Minibinder design against a C-type lysozyme inhibitor domain-containing protein

The target is a C-type lysozyme inhibitor domain-containing protein from Allofrancisella, possibly just one domain of it.

Target sequence: MRKIKCLSIYFLLFIYACLECYSYALDVEKDAQSIFVDNKKEEIILTFYSLSDKSLSFIKLIYQGKEYTLPQVVSADGARFDDGRDIAIWLKGDRLYLDKNNQTFQRKEFFLDTSK

Starting binder: SDEDEAAAAADYDAENLTPEDIASRVFIYETRRNLRIPPLSNGELDAILDKIRSRYKKTKNPRTKRLLVDLYLEVKYIRDQQ

Structure prediction before any mutation:
Amino acid sequence: MRKIKCLSIYFLLFIYACLECYSYALDVEKDAQSIFVDNKKEEIILTFYSLSDKSLSFIKLIYQGKEYTLPQVVSADGARFDDGRDIAIWLKGDRLYLDKNNQTFQRKEFFLDTSK
Amino acid sequence: SDEDEAAAAADYDAENLTPEDIASRVFIYETRRNLRIPPLSNGELDAILDKIRSRYKKTKNPRTKRLLVDLYLEVKYIRDQQ
Repeated sequence: MRKIKCLSIYFLLFIYACLECYSYALDVEKDAQSIFVDNKKEEIILTFYSLSDKSLSFIKLIYQGKEYTLPQVVSADGARFDDGRDIAIWLKGDRLYLDKNNQTFQRKEFFLDTSK
Repeated sequence: SDEDEAAAAADYDAENLTPEDIASRVFIYETRRNLRIPPLSNGELDAILDKIRSRYKKTKNPRTKRLLVDLYLEVKYIRDQQ
């Protein structure tokens, strides 16, 4: 019984330490940045962000002088990011497909810029 | 057809909220209301950040996920200023 009480103290300290780690405000980390261009030299700048535990992942997208925040959503192929209103993108390979104003029939295509 | 299904999914996101999506919308509303009456302690802000992460994992609707990201960035900024 005395070992159980000592173990309980260490278990509580371990739980407290785990709760402190769990309660620590996770920083938003910039994971990567990529530039995509179309045939007319319009640019899309993507910056990938996540928490250190990957529990939250999103991108910041700069296009036509405006900044958009797009969480990742379910996609059967490639990666899809969608803010649910203004803009969505689909990344597959070195291509980016952009839908603006929730309209896929005017989808634009961009290519990864590897010149930098 | 895969592209048509993706377009339909985008429309679904605007209108087809799951119970977890609704719970996340309520949480966002209540949290933003509570943030209007500062100051919250760093402990309270950290608890909010943890709950945002929990709600995000349960959220399917893209608009609602976006709102959770915005909330996380805002609360984290407030927390870091204290």

All structures and binding outcomes here are computed, and none has been tested by experiment.

Step 1 makes the swap A9E in the first helix of the starting binder, and predicted affinity is essentially unchanged. Neither side chain keeps a steady contact with the target, which probably explains the indifference. The starting binder remains the template, the best design so far, on which each new swap is made.

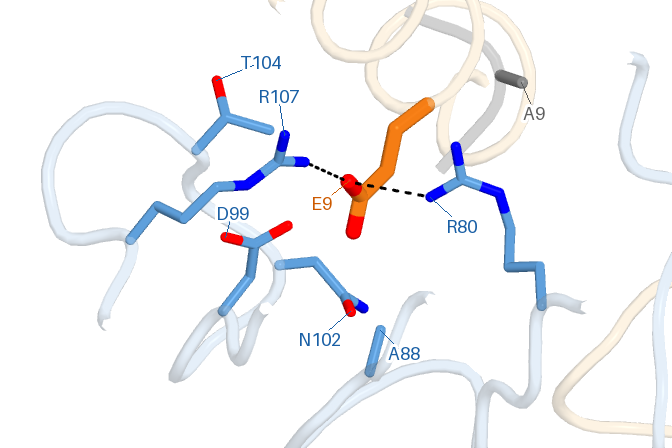
A9E with target residues including R80, D99 and R107, showing the old side chain in gray, the new one in orange and the target's residues in blue. Only one of the repeated predictions is pictured each time, with dashes for its possible hydrogen bonds; the text goes by what most predictions agree on, which may be fewer bonds.

Step 2 tries R79K in helix 4, and the variant is predicted to bind worse. Arginine rests against target A25, whereas lysine only grazes it, and binder L49 and K76 lose their contacts with A25 too. The charge is the same, so arginine's reach or broad, flat tip may be what counts. The swap is dropped.

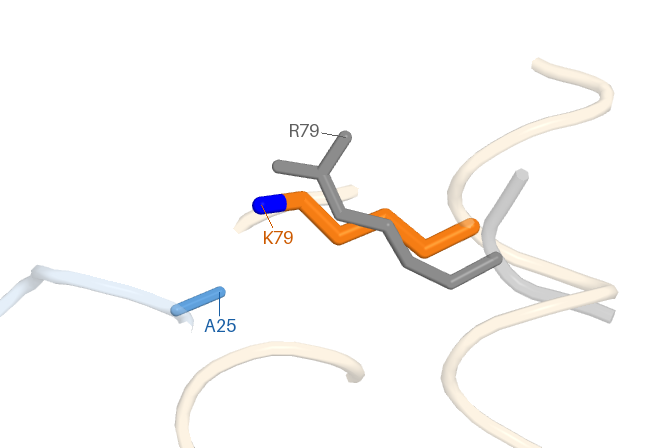
R79K beside target A25.

Step 3 is L73A, also in helix 4, and predicted affinity falls sharply. The leucine sits against target V28 and F58, while the alanine variant has no reliable modelled placement. A lone methyl group likely leaves this hydrophobic patch uncovered, and leucine stays.

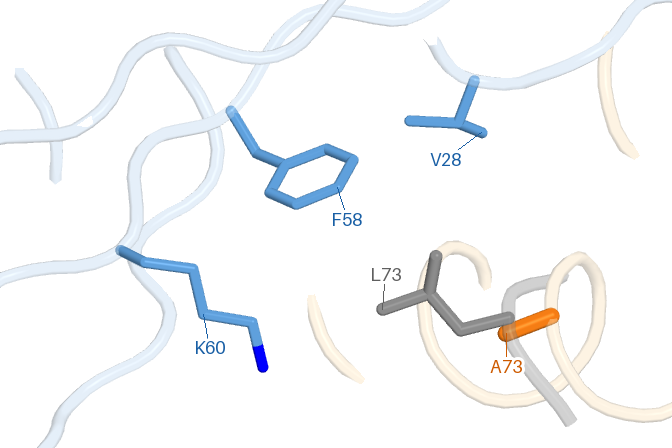
L73A with target V28, F58 and K60.

In step 4, V69F gives what is expected to be a much weaker binder. Valine, one turn earlier on the same helix, nestles against target L56, F58 and T69. With phenylalanine the docking becomes uncertain, suggesting too little room for a ring. The template keeps valine.

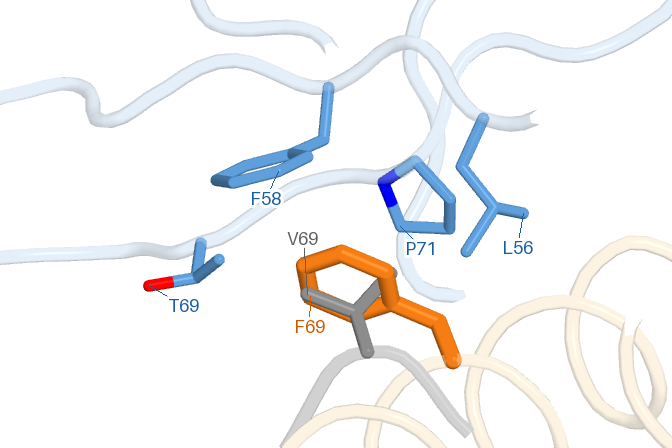
V69F among target L56, F58, T69 and P71.

Step 5 swaps P62E near the start of helix 4, and the design is predicted to bind far worse. Proline touches target V73 and D82, and no convincing complex forms with glutamate. A longer, charged side chain may fit poorly here, particularly an acid beside D82. It is not kept.

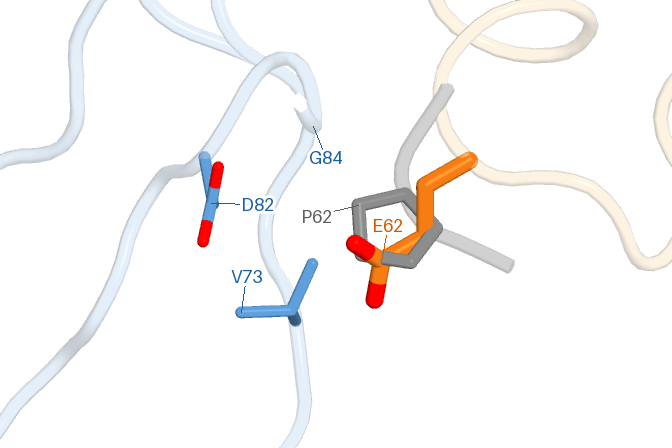
P62E near target V73, D82 and G84.

With R53E in step 6, predicted affinity drops steeply. This helix 3 arginine lies against target L26 and L51, forms a salt bridge with D53 and hydrogen-bonds to S55. The variant cannot be placed with confidence, plausibly because the swap turns attraction to target D53 into repulsion. Arginine is retained.

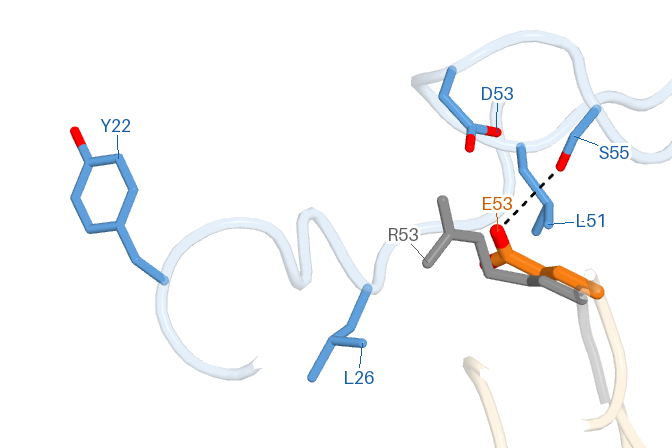
R53E with target L26, L51, D53 and S55.

Step 7 tries P62A, and predicted affinity rises. Alanine keeps proline's contact with target D82 but gives up the one with V73, so the contacts do not explain the gain. A small, neutral residue free of proline's backbone constraint may let this end of the helix settle more comfortably. The P62A design becomes the template.

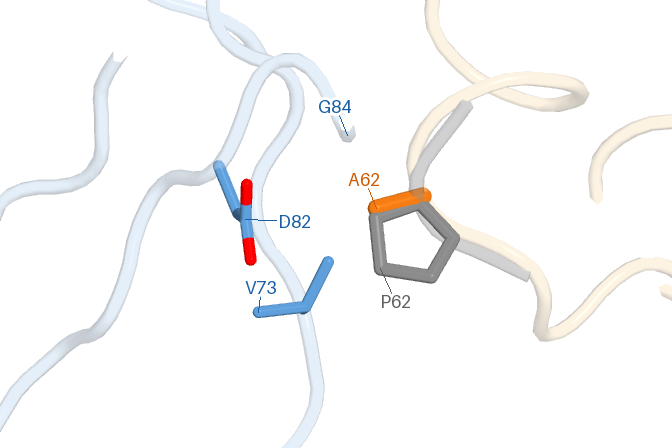
P62A near target V73, D82 and G84.

Step 8 makes L73F, which is predicted to bind much worse. Leucine's packing against target V28 and F58 gives way to an uncertain binding mode. Since alanine also does badly, the site seems to need leucine's size and shape as well as its hydrophobicity. The template is unchanged.

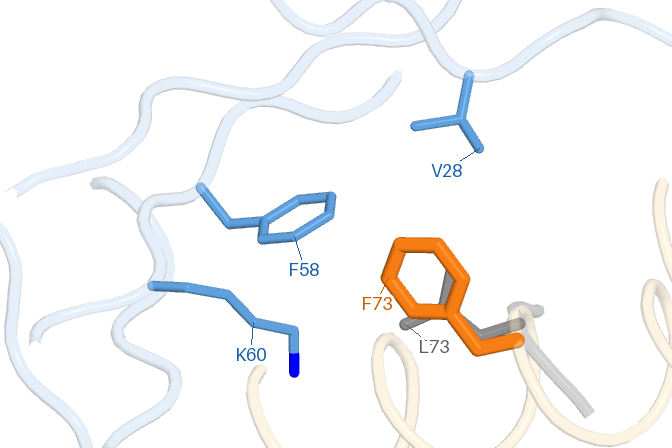
L73F with target V28, F58 and K60.

Step 9 is K76Q in helix 4, and the result is expected to be a stronger binder. Lysine touches target A25 and forms a salt bridge with D27. Glutamine still leans on D27 but instead hydrogen-bonds to the backbone of target V28. Meanwhile binder R79 takes up a salt bridge with D27, and binder D46 meets A25. The likely benefit is an added backbone bond with the target's acid still paired. The template now carries P62A and K76Q.

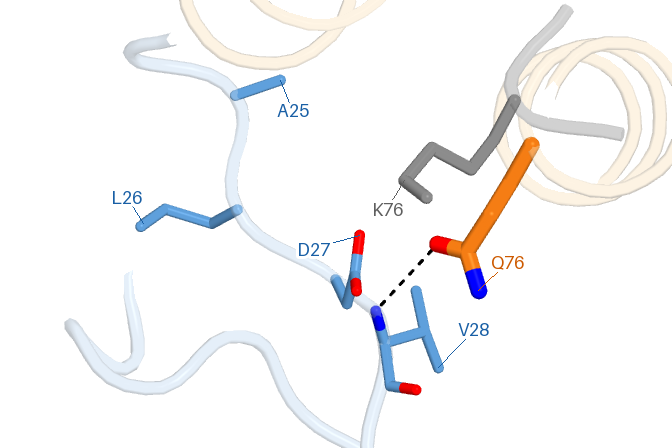
K76Q alongside target A25, L26, D27 and V28.

Step 10 repeats L73F on the new template, and predicted affinity again falls a long way. Leucine's contacts with target V28 and F58 are once more replaced by no dependable arrangement. Glutamine at nearby binder position 76 apparently does not help the ring fit, so leucine remains.

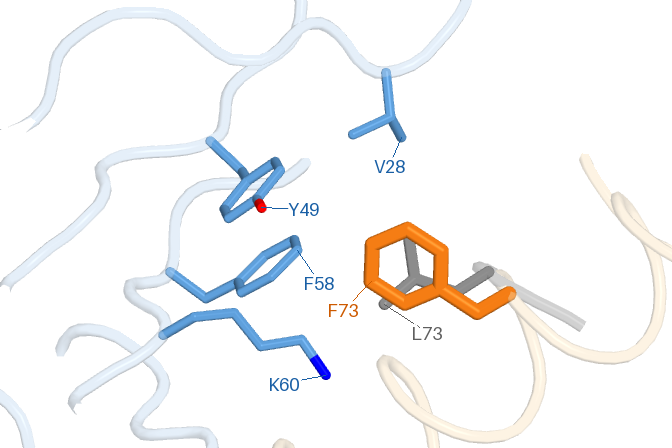
L73F with target V28, Y49, F58 and K60.

In step 11, R53N is predicted to bind far worse. In the current template, arginine contacts target L51 and S55 and pairs with D53. The asparagine variant finds no secure position. Asparagine brings no repelling charge, so this result and R53E together suggest that arginine's positive charge, its length or both are needed. The swap is discarded.

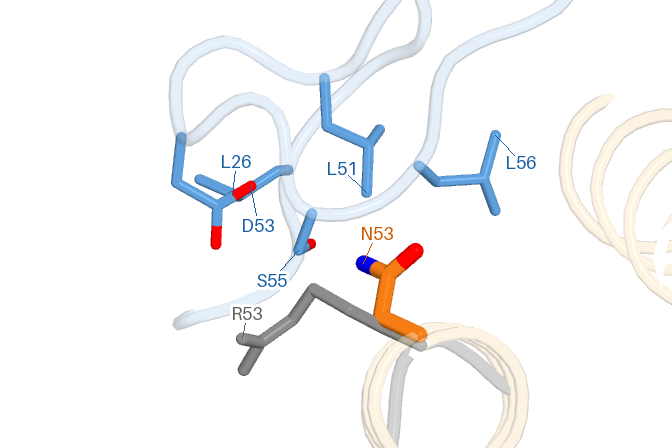
R53N laid onto the template's pose, with target L51, D53 and S55.

Step 12 tries Y72F in helix 4, giving what is expected to be a weaker binder. Both rings pack against target V28, L51 and L56, but only tyrosine hydrogen-bonds to the backbone of L26. Binder R79 picks up a bond to that backbone, while binder D46 and L49 leave target A25. The hydroxyl seems to help hold this loop against the binder, and tyrosine stays.

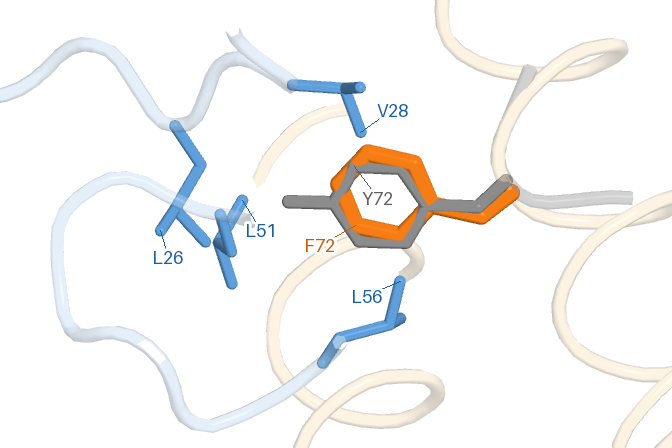
Y72F among target L26, V28, L51 and L56.

Step 13 swaps R63N early in helix 4, and predicted affinity falls. Arginine touches target G84 and sits close to the like charge of R85. Asparagine touches both without that repulsion, so the local contacts do not account for the decline. The loss of binder K65's hydrogen bond to the target Q72 backbone may contribute. The swap is set aside.

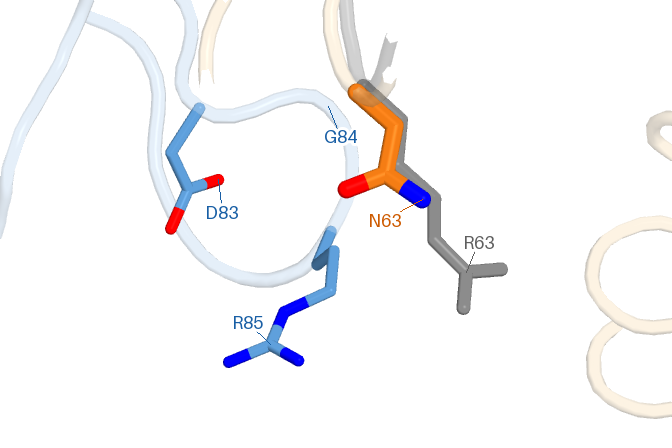
R63N next to target D83, G84 and R85.

Step 14 makes R79E, and the variant is predicted to bind much worse. Arginine's salt bridge with target D27 disappears, and glutamate makes no lasting contact, probably because the two acids repel. Farther off, binder Y56 leaves target S55 and binder K65 loses its backbone bond. The template keeps arginine.

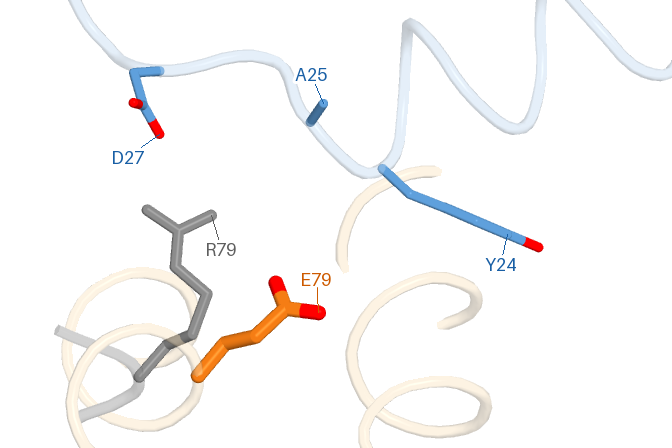
R79E near target Y24, A25 and D27.

With A62K in step 15, predicted affinity falls heavily. Alanine sits against target D82, but lysine holds no steady contact despite its complementary charge. The binder shifts on the target, with R63 leaving target G84 and K65 losing its bond to target Q72. Long side chains of both charges have now done badly here, which points to a preference for something small and neutral. Alanine is kept.

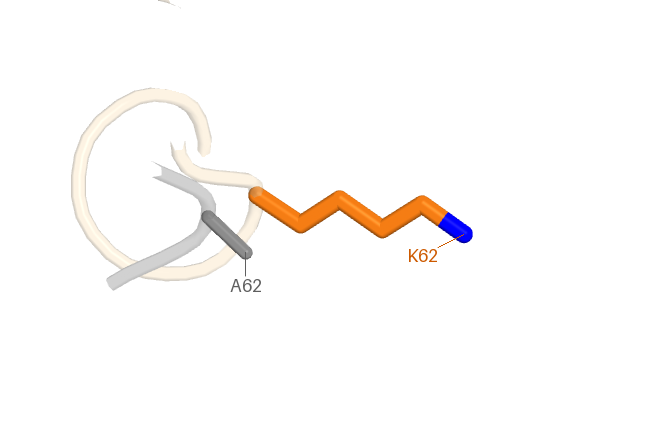
A62K with the old binder laid onto the new pose, and no target residue close enough to draw.

Step 16 is Y72K, expected to be a far weaker binder. Tyrosine covers target V28, L51 and L56 and bonds to the L26 backbone, whereas the lysine variant has no trustworthy docking. The penalty exceeds that of Y72F, presumably because the ring is lost too and a charge faces a hydrophobic surface. The template stands.

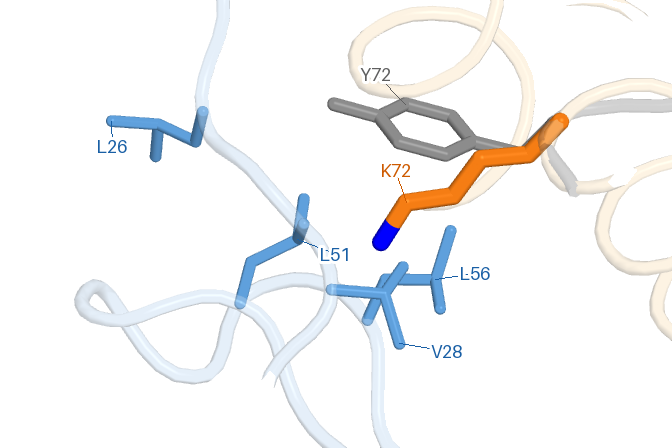
Y72K laid onto the template's pose, with target L26, V28, L51 and L56.

Step 17 tries K65E in helix 4, and the design is predicted to bind far worse. Lysine lies against target P71 and hydrogen-bonds to the backbone of Q72. With glutamate, the binder's position is unresolved. A shorter, acidic side chain cannot donate to a backbone carbonyl as lysine can, which may be the cause. Lysine is retained.

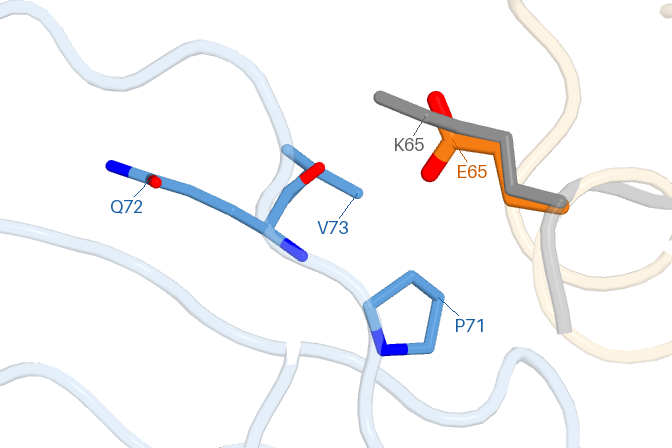
K65E laid onto the template's pose, with target P71, Q72 and V73.

In step 18, Y56H in helix 3 makes predicted affinity fall sharply. Tyrosine contacts target S55, L56 and P71 and hydrogen-bonds to the S57 backbone. Histidine keeps only the L56 contact, and binder R63 and K65 lose their links to target G84 and Q72. The smaller ring probably cannot span this site, and the swap is not carried forward.

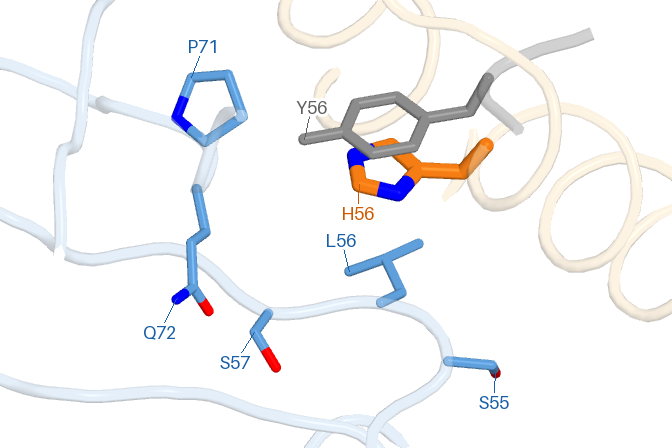
Y56H with target S55, L56, S57, P71 and Q72.

The best design overall carries P62A and K76Q. It is predicted to bind far better than the starting binder, and its interface is modelled with confidence.

Final binder: SDEDEAAAAADYDAENLTPEDIASRVFIYETRRNLRIPPLSNGELDAILDKIRSRYKKTKNARTKRLLVDLYLEVQYIRDQQ

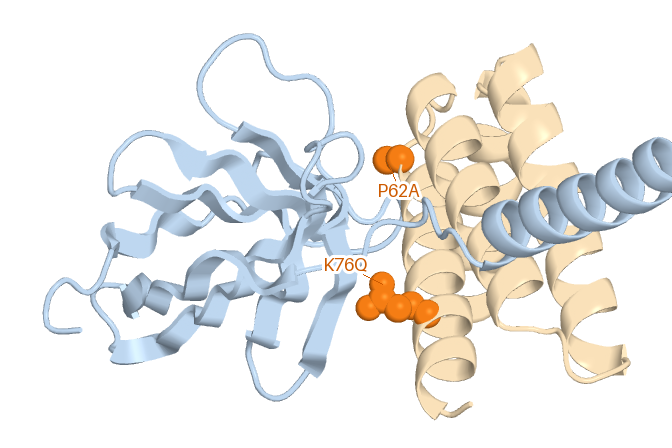
The final complex, with the target in pale blue, the binder in pale orange and the side chains that differ from the start as orange spheres.

The predictions favor a binder whose helices 3 and 4 fit closely over the target's hydrophobic V28, L51, L56 and F58. Binder V69 and L73 supply aliphatic packing, with rings disfavored at both positions and alanine disfavored at 73. Tyrosines at binder positions 56 and 72 combine broad packing with hydrogen bonds to the target backbone, and none of the replacements tried matches them.

Around this core, the predictions favor binder K65 and Q76 for backbone bonds to target Q72 and V28, and binder R53 and R79 for salt bridges with target D53 and D27. Binder position 62 does best with a small, neutral alanine, and position 63 prefers arginine to asparagine despite the nearby target R85. The changes to avoid are acids at binder positions 53, 65 and 79, long charged side chains at 62, and swaps that alter the fit of the core or remove its backbone hydrogen bonds.